# Nanobody substitutions at a surface of 4a-hydroxytetrahydrobiopterin dehydratase

The surface covered by this nanobody on the Mesonia 4a-hydroxytetrahydrobiopterin dehydratase comprised a loop near the N-terminus, adjoining strands and the end of the C-terminal helix, and mixed acidic side chains with hydrophobic ones. All structures and all judgments of binding came from computation, not measurement.

Target sequence: MSKLSETEINKRLEKLEGWQFEQNSIQTKFEFENFKETFSIMTRIAFEAEAQQHHPEWTNVFNTLSISLSTHDAGGVTEKDFKMAETIEKLIQTS

Starting nanobody: QVQLQESGGGLVQAGDSLRLSCAASGRTYILYTVGWFRQAPGKEREFVAGINWRLDNTHYADFVKGRFTISRDNVKNTVYLQMNSLKPEDTAVYYCAAAKKSSNFEDEEKYDYWGQGTQVTVSS

Computed backbone of the complex, before any changes:
Amino acid sequence: MSKLSETEINKRLEKLEGWQFEQNSIQTKFEFENFKETFSIMTRIAFEAEAQQHHPEWTNVFNTLSISLSTHDAGGVTEKDFKMAETIEKLIQTS
Amino acid sequence: QVQLQESGGGLVQAGDSLRLSCAASGRTYILYTVGWFRQAPGKEREFVAGINWRLDNTHYADFVKGRFTISRDNVKNTVYLQMNSLKPEDTAVYYCAAAKKSSNFEDEEKYDYWGQGTQVTVSS
Repeated sequence: MSKLSETEINKRLEKLEGWQFEQNSIQTKFEFENFKETFSIMTRIAFEAEAQQHHPEWTNVFNTLSISLSTHDAGGVTEKDFKMAETIEKLIQTS
Repeated sequence: QVQLQESGGGLVQAGDSLRLSCAASGRTYILYTVGWFRQAPGKEREFVAGINWRLDNTHYADFVKGRFTISRDNVKNTVYLQMNSLKPEDTAVYYCAAAKKSSNFEDEEKYDYWGQGTQVTVSS
């Protein structure tokens, strides 16, 4: 799996406006209505992460969920990270 | 799923300031962008300013020229448009709009939710 250049990352991010490239990762933050909803979304993301065998680095504080995606073995951001980000966005839109 | 309510419009004199507010309610976490548009009598609705809901990136129409500032208070789920140095040509109904898909800020057709509008009238 090839590491994407910053130019390629920024081009992809044009279609993923809720995410930014920072610290060699793509990152976003969600603010939900309450903790129950936040944890429910995290559970759905966890199942998809296991299915894709690609797991996010994330932090939950009450109703907020911060997510960082990178591919350790590639030393940066890869197509796997964008696939997971797109999966997460789909889950948010349909939840 | 998302409702938008504008406030803060009114009648002011040229050179004055106003702050418009857009309160968002409902499933606001699905939003990508909130923008302000305006429509003067007899004209097409035009983009004024936009802010990325999650990242707070901003974008302004060229005619703003640093006079307006868009900002967000995530605790209140409210977006503000601070309008300074108002001119008679700023007279319009100002609309708050929100998009649930990734899109550029200026593309009116990508906005899924719209408020009812608030009248701003700037007398000379």

Residues were numbered sequentially along each chain, not by an antibody scheme. Initially, the binder's CDR1 lay against the target's Phe32, Glu37 and C-terminus, CDR2 reached Gly18, Gln20 and Phe30, and all three CDRs met the target's Glu17. Each candidate carried binder substitutions made in the parent, the best design at that point.

## Serine 102 to methionine and serine 103 to isoleucine

This pair was predicted to render the binder less potent than its parent, the starting design. Both CDR3 serines had hydrogen-bonded to the target's Glu17. The candidate could not be placed reliably, perhaps because larger, nonpolar side chains crowded this polar loop.

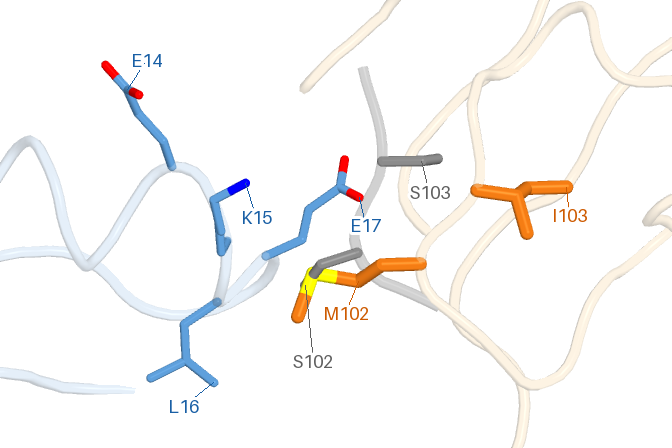
Binder positions 102 and 103, serines (gray) changed to methionine and isoleucine (orange), beside target Lys15 and Glu17 (blue). Each close-up shows one of several predicted models, with close polar atoms joined by dashes; the description keeps to bonds found in a majority of the models.

## Tyrosine 29 to tryptophan, isoleucine 30 to glutamine and asparagine 52 to serine

Together, these substitutions seemed to favor complex formation in the model, and the candidate became the parent. Trp29 lay against the target's Phe32, Glu33 and Glu37, giving up the tyrosine's hydrogen bond to Glu37, which now formed a salt bridge with binder Arg27. Gln30 added hydrogen bonds to the backbone of target Ile92 and Gln93, which an isoleucine side chain cannot make. Ser52 only grazed target Glu17. Individual contributions could not be separated here.

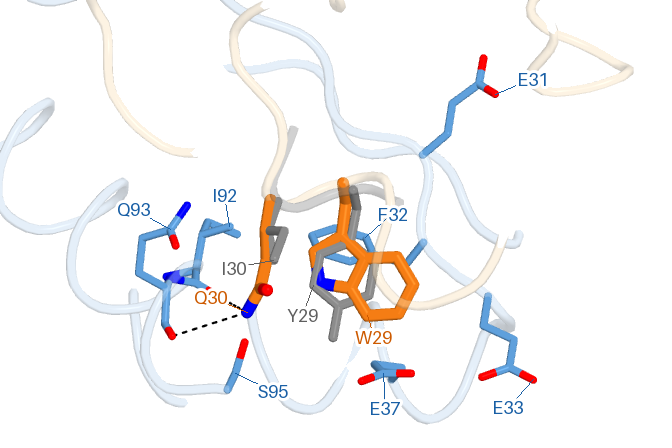
Tyrosine 29 to tryptophan and isoleucine 30 to glutamine, near target Phe32, Glu37, Ile92 and Gln93.

## Threonine 33 to tyrosine, arginine 54 to methionine and leucine 55 to serine

This candidate's predicted engagement with the target faded sharply, and no dependable pose emerged. In the parent, Arg54 had rested on the target's Gly18 and Phe30, hydrogen-bonded to Thr28 and paired with Glu89, while Leu55 covered Gly18 through Gln20. Losing that charge and nonpolar cover may have sufficed, although the bulky Tyr33 could also have interfered.

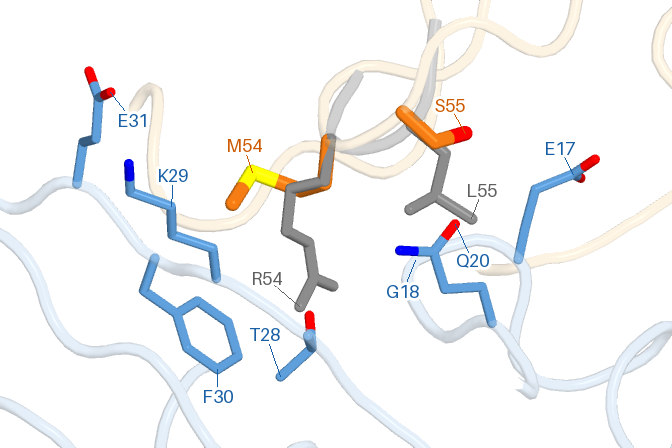
Arginine 54 to methionine and leucine 55 to serine, overlaid on the parent's pose near target Gly18, Gln20 and Phe30.

## Threonine 33 to valine and lysine 100 to leucine

Introducing Val33 and Leu100 gave tighter predicted binding, and both were carried forward. The contacts offered little explanation: Val33 made no persistent contact, and Leu100 only brushed the target's Gln93, against which the lysine had rested. Binder Arg54 did gain a hydrogen bond to the backbone of target Glu17.

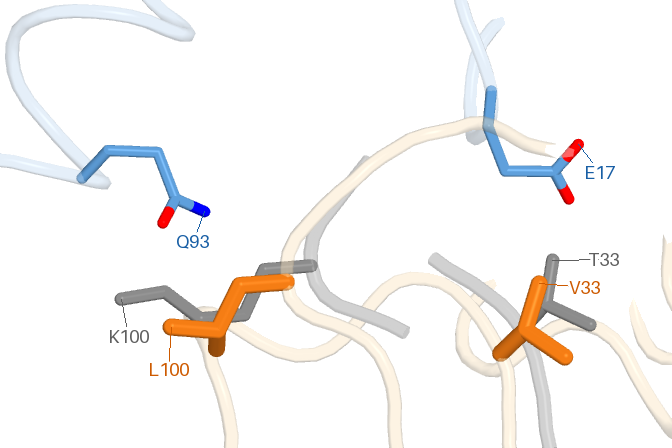
Threonine 33 to valine and lysine 100 to leucine, with target Glu17 and Gln93.

## Tyrosine 32 to valine

Val32 probably improved binding, according to the model, and was retained. It gave up the tyrosine's hydrogen bond to target Glu89 but still touched target Glu17, against which binder Val33 and Ser52 now also settled. Binder Gln30 gained a hydrogen bond to the backbone of target Ser95. The smaller side chain may have let its neighbors sit closer.

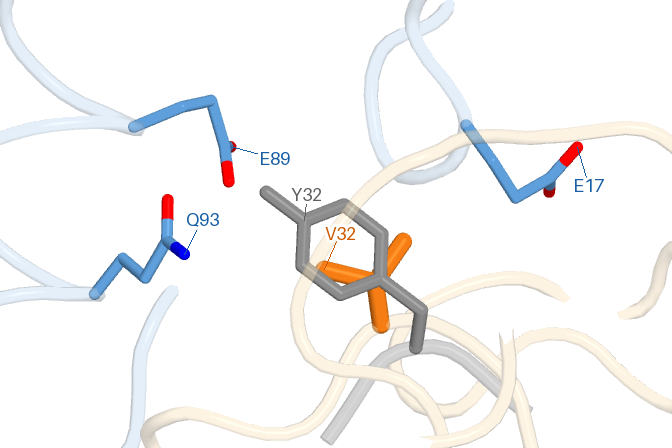
Tyrosine 32 to valine, with target Glu17 and Glu89.

## Tryptophan 29 to tyrosine, glutamine 30 to isoleucine and leucine 100 to lysine

These three reversions were expected to make the binder less potent than the parent. Tyr29 recovered its hydrogen bond to target Glu37, and Lys100 bonded through its backbone to target Gln93. Ile30, however, kept only nonpolar contact with target Ile92, so the loss of glutamine's hydrogen bonds was a plausible cause.

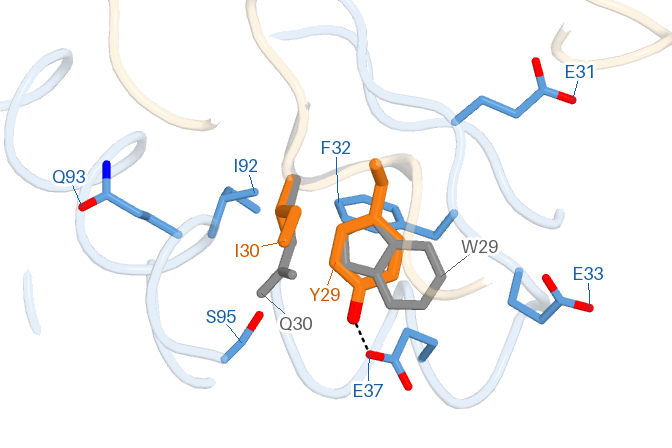
Tryptophan 29 to tyrosine and glutamine 30 to isoleucine, near target Glu37, Ile92 and Ser95.

## Valine 33 to threonine and serine 52 to alanine

Relative to the parent, this pair seemed to disfavor the modelled complex strongly. Thr33 scarcely reached the target's Glu17, Ala52 lacked the hydroxyl that had bonded to it, and binder Asn57 lost hold of it too. This suggested a cooperative network around the glutamate, though neither substitution could be blamed alone.

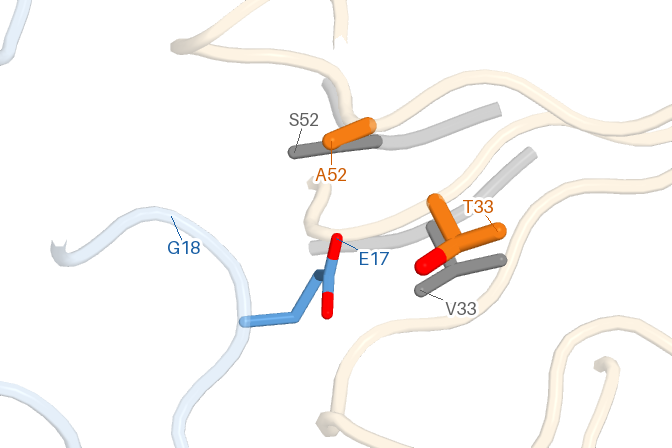
Valine 33 to threonine and serine 52 to alanine, beside target Glu17 and Gly18.

## Tryptophan 29 to tyrosine and leucine 55 to isoleucine

The computed engagement of this candidate remained about steady, and the parent was kept. Tyr29 exchanged contact with the target's Glu33 for Glu37 and Ile92, while Ile55 kept Gly18 and Gln20 but lost Trp19. Both preserved the character of the side chain, which probably explained the tolerance.

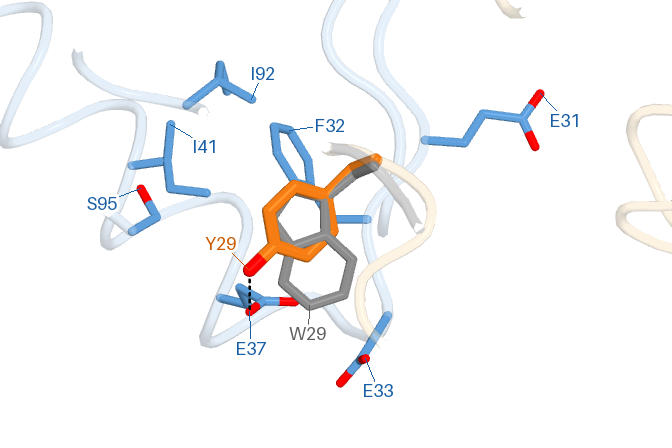
Tryptophan 29 to tyrosine, near target Phe32, Glu33, Glu37 and Ile92.

## Tryptophan 29 to phenylalanine, glutamine 30 to asparagine and leucine 55 to isoleucine

With these substitutions, predicted binding became much looser. Phe29 still met the target's Phe32, and Ile55 matched the leucine's contacts. Asn30, one methylene shorter than glutamine, made none of the hydrogen bonds to the target's C-terminal backbone and was therefore the leading suspect.

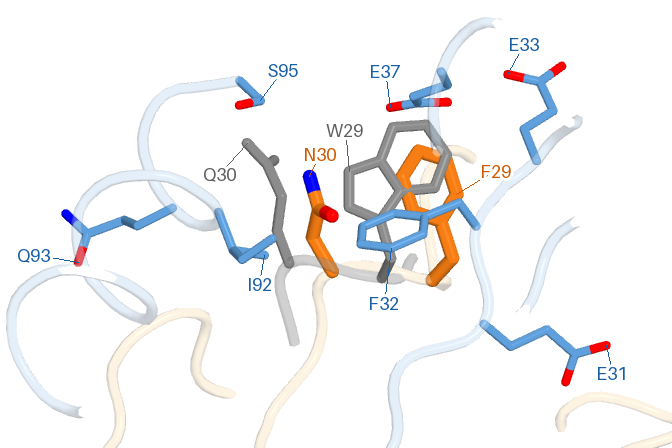
Tryptophan 29 to phenylalanine and glutamine 30 to asparagine, near target Phe32, Ile92 and Ser95.

## Tryptophan 29 to tyrosine

Alone, Tyr29 probably made no difference to computed binding, and tryptophan stayed. The tyrosine touched the target's Phe32, Glu37, Ile41 and Ile92 and hydrogen-bonded to Glu37, yet these broader contacts brought no advantage. Either ring apparently served to cover target Phe32.

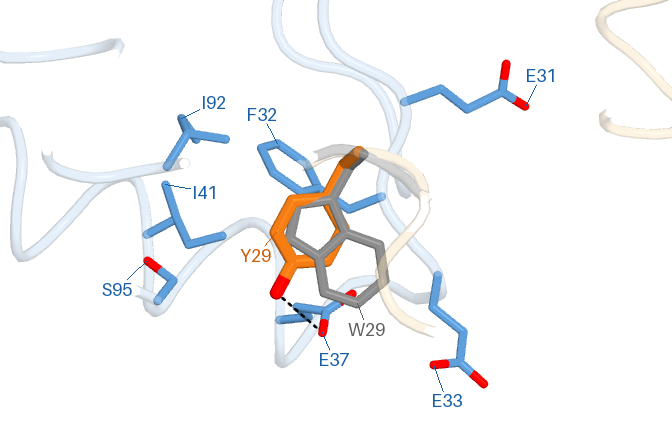
Tryptophan 29 to tyrosine, with target Phe32, Glu37, Ile41 and Ile92.

## Arginine 54 to lysine and leucine 55 to lysine

The two lysines were predicted to render the binder far less potent, and left its position uncertain. Positive charge at 54 was thus not enough in this pairing. Lysine lacks the flat guanidinium group that may let arginine both pack and hydrogen-bond, and Lys55 put a charge where leucine had covered target Gly18 through Gln20.

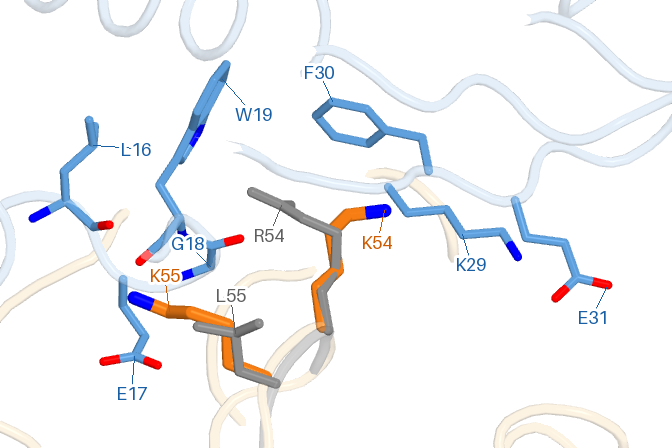
Arginine 54 and leucine 55 to lysines, overlaid on the parent's pose near target Gly18, Trp19 and Phe30.

## Lysine 101 to tyrosine

Tyr101 appeared to disfavor complex formation in the prediction. Both the old and new CDR3 side chains lay against the target's Gln93, so the contacts did not account for the decline. Removing a positive charge near an acidic surface may have contributed.

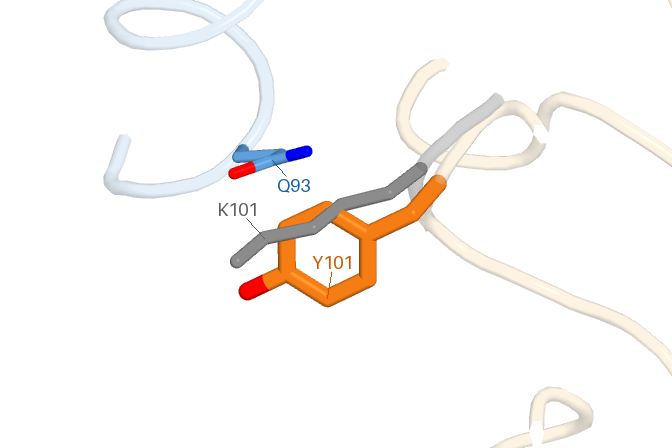
Lysine 101 to tyrosine, beside target Gln93.

## Arginine 27 to phenylalanine

The Phe27 candidate's modelled engagement fell steeply. Arginine had hydrogen-bonded to the backbone of Ser95, the target's last residue, whereas phenylalanine merely leaned on it. A cationic hydrogen-bond donor likely suited the chain end and the nearby target Glu37 better than a nonpolar ring.

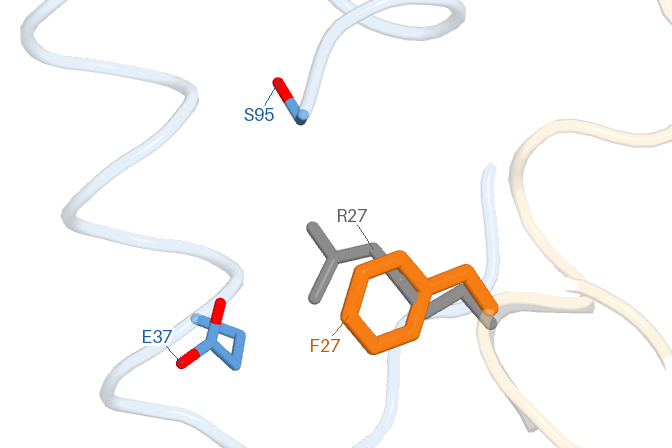
Arginine 27 to phenylalanine, with target Glu37 and Ser95.

## Arginine 54 to asparagine and leucine 55 to asparagine

Introducing two asparagines gave far looser predicted binding, with no trustworthy pose. These short, neutral amides could presumably replace neither the salt bridge to target Glu89 nor the cover over target Gly18. Because position 54 was never changed without 55, its separate importance remained unresolved.

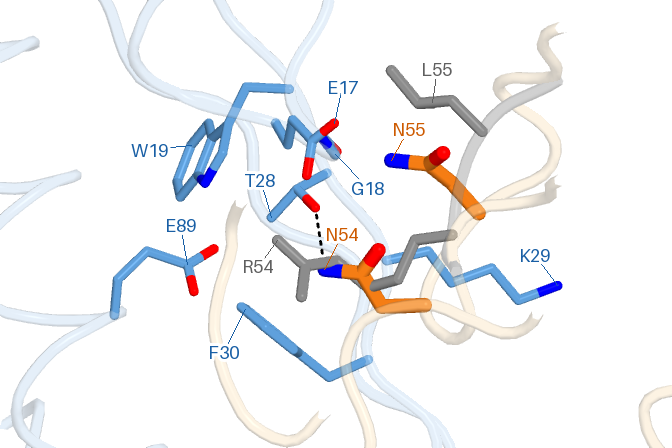
Arginine 54 and leucine 55 to asparagines, near target Gly18, Thr28, Phe30 and Glu89.

## Tryptophan 29 to tyrosine and glutamine 30 to asparagine

This pair was predicted to impair binding severely. Asn30 again touched target Ile92 without hydrogen-bonding to the backbone, and Tyr29 met only target Phe32. Since Tyr29 alone had been neutral, the result pointed to position 30, where an amide apparently needed glutamine's reach.

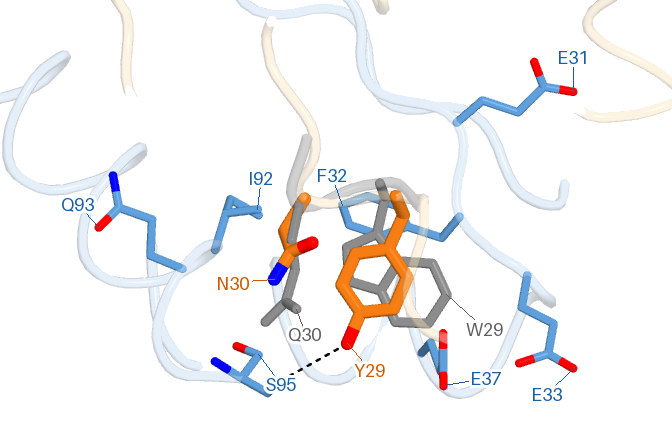
Tryptophan 29 to tyrosine and glutamine 30 to asparagine, with target Phe32, Ile92, Gln93 and Ser95.

## Serine 52 to asparagine

Restoring Asn52 was expected to render the binder much less potent. It bonded to the backbone of target Glu17, but serine's own contacts with that residue were lost, along with those of binder Val33 and Asn57. The larger side chain seemed to disrupt the cluster around the glutamate.

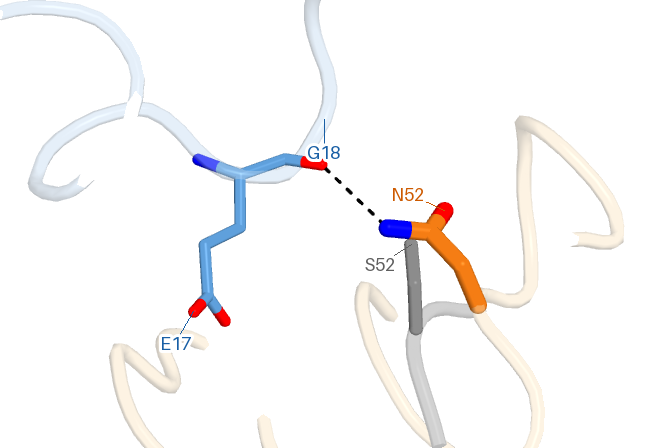
Serine 52 to asparagine, beside target Glu17 and Gly18.

## Leucine 100 to isoleucine and phenylalanine 105 to tryptophan

These CDR3 substitutions seemed to favor the modelled complex, and the candidate became the parent. Ile100 kept contact with target Gln93 and added a backbone hydrogen bond to it. The larger Trp105 lay against target Glu17, which phenylalanine had hardly reached, and binder Trp29 gained a hydrogen bond to target Ser95. Either substitution, or both, could have been responsible.

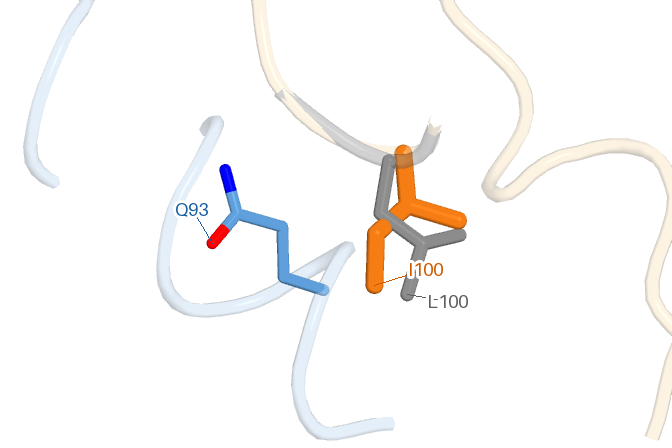
Leucine 100 to isoleucine, beside target Gln93.

## Valine 32 to tyrosine

The Tyr32 candidate's predicted engagement faded greatly. Tyrosine regained its hydrogen bond to target Glu89, but binder Val33 and Asn57 no longer packed against target Glu17, nor binder Lys101 against target Gln93. As in the earlier exchange at this position, the ring apparently cost its neighbors more than its hydrogen bond returned.

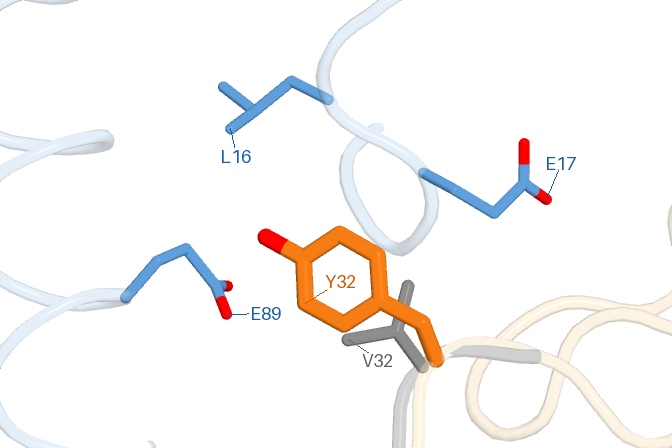
Valine 32 to tyrosine, with target Leu16, Glu17 and Glu89.

## The resulting design and the target's preferences

The best design differed from the start by Trp29, Gln30, Val32, Val33, Ser52, Ile100 and Trp105. It was predicted to bind far better, with a confidently modelled interface.

Final sequence: QVQLQESGGGLVQAGDSLRLSCAASGRTWQLVVVGWFRQAPGKEREFVAGISWRLDNTHYADFVKGRFTISRDNVKNTVYLQMNSLKPEDTAVYYCAAAIKSSNWEDEEKYDYWGQGTQVTVSS

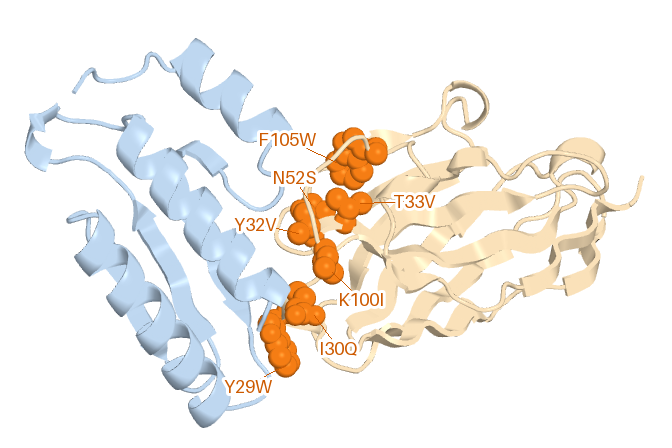
The final complex, with the target pale blue, the binder pale orange and the substituted side chains as orange spheres.

The predictions favored enclosing the target's Glu17 with small side chains: valine at binder positions 32 and 33 and serine at 52 and 102, supported by Asn57 and Trp105. At the target's C-terminus they favored long hydrogen-bond donors, Arg27 and Gln30, alongside tryptophan or tyrosine at 29 over target Phe32, and Ile100 and Lys101 against target Gln93. In CDR2 they favored Arg54, bridging to target Glu89, with leucine or isoleucine at 55.

They disfavored tyrosine at 32 or 101, phenylalanine at 27, asparagine at 30 or 52, bulky nonpolar residues at 102 and 103 together, and every joint replacement of 54 and 55 tried. An added hydrogen bond was no guarantee of better predicted binding when the contacts around target Glu17 were lost in exchange.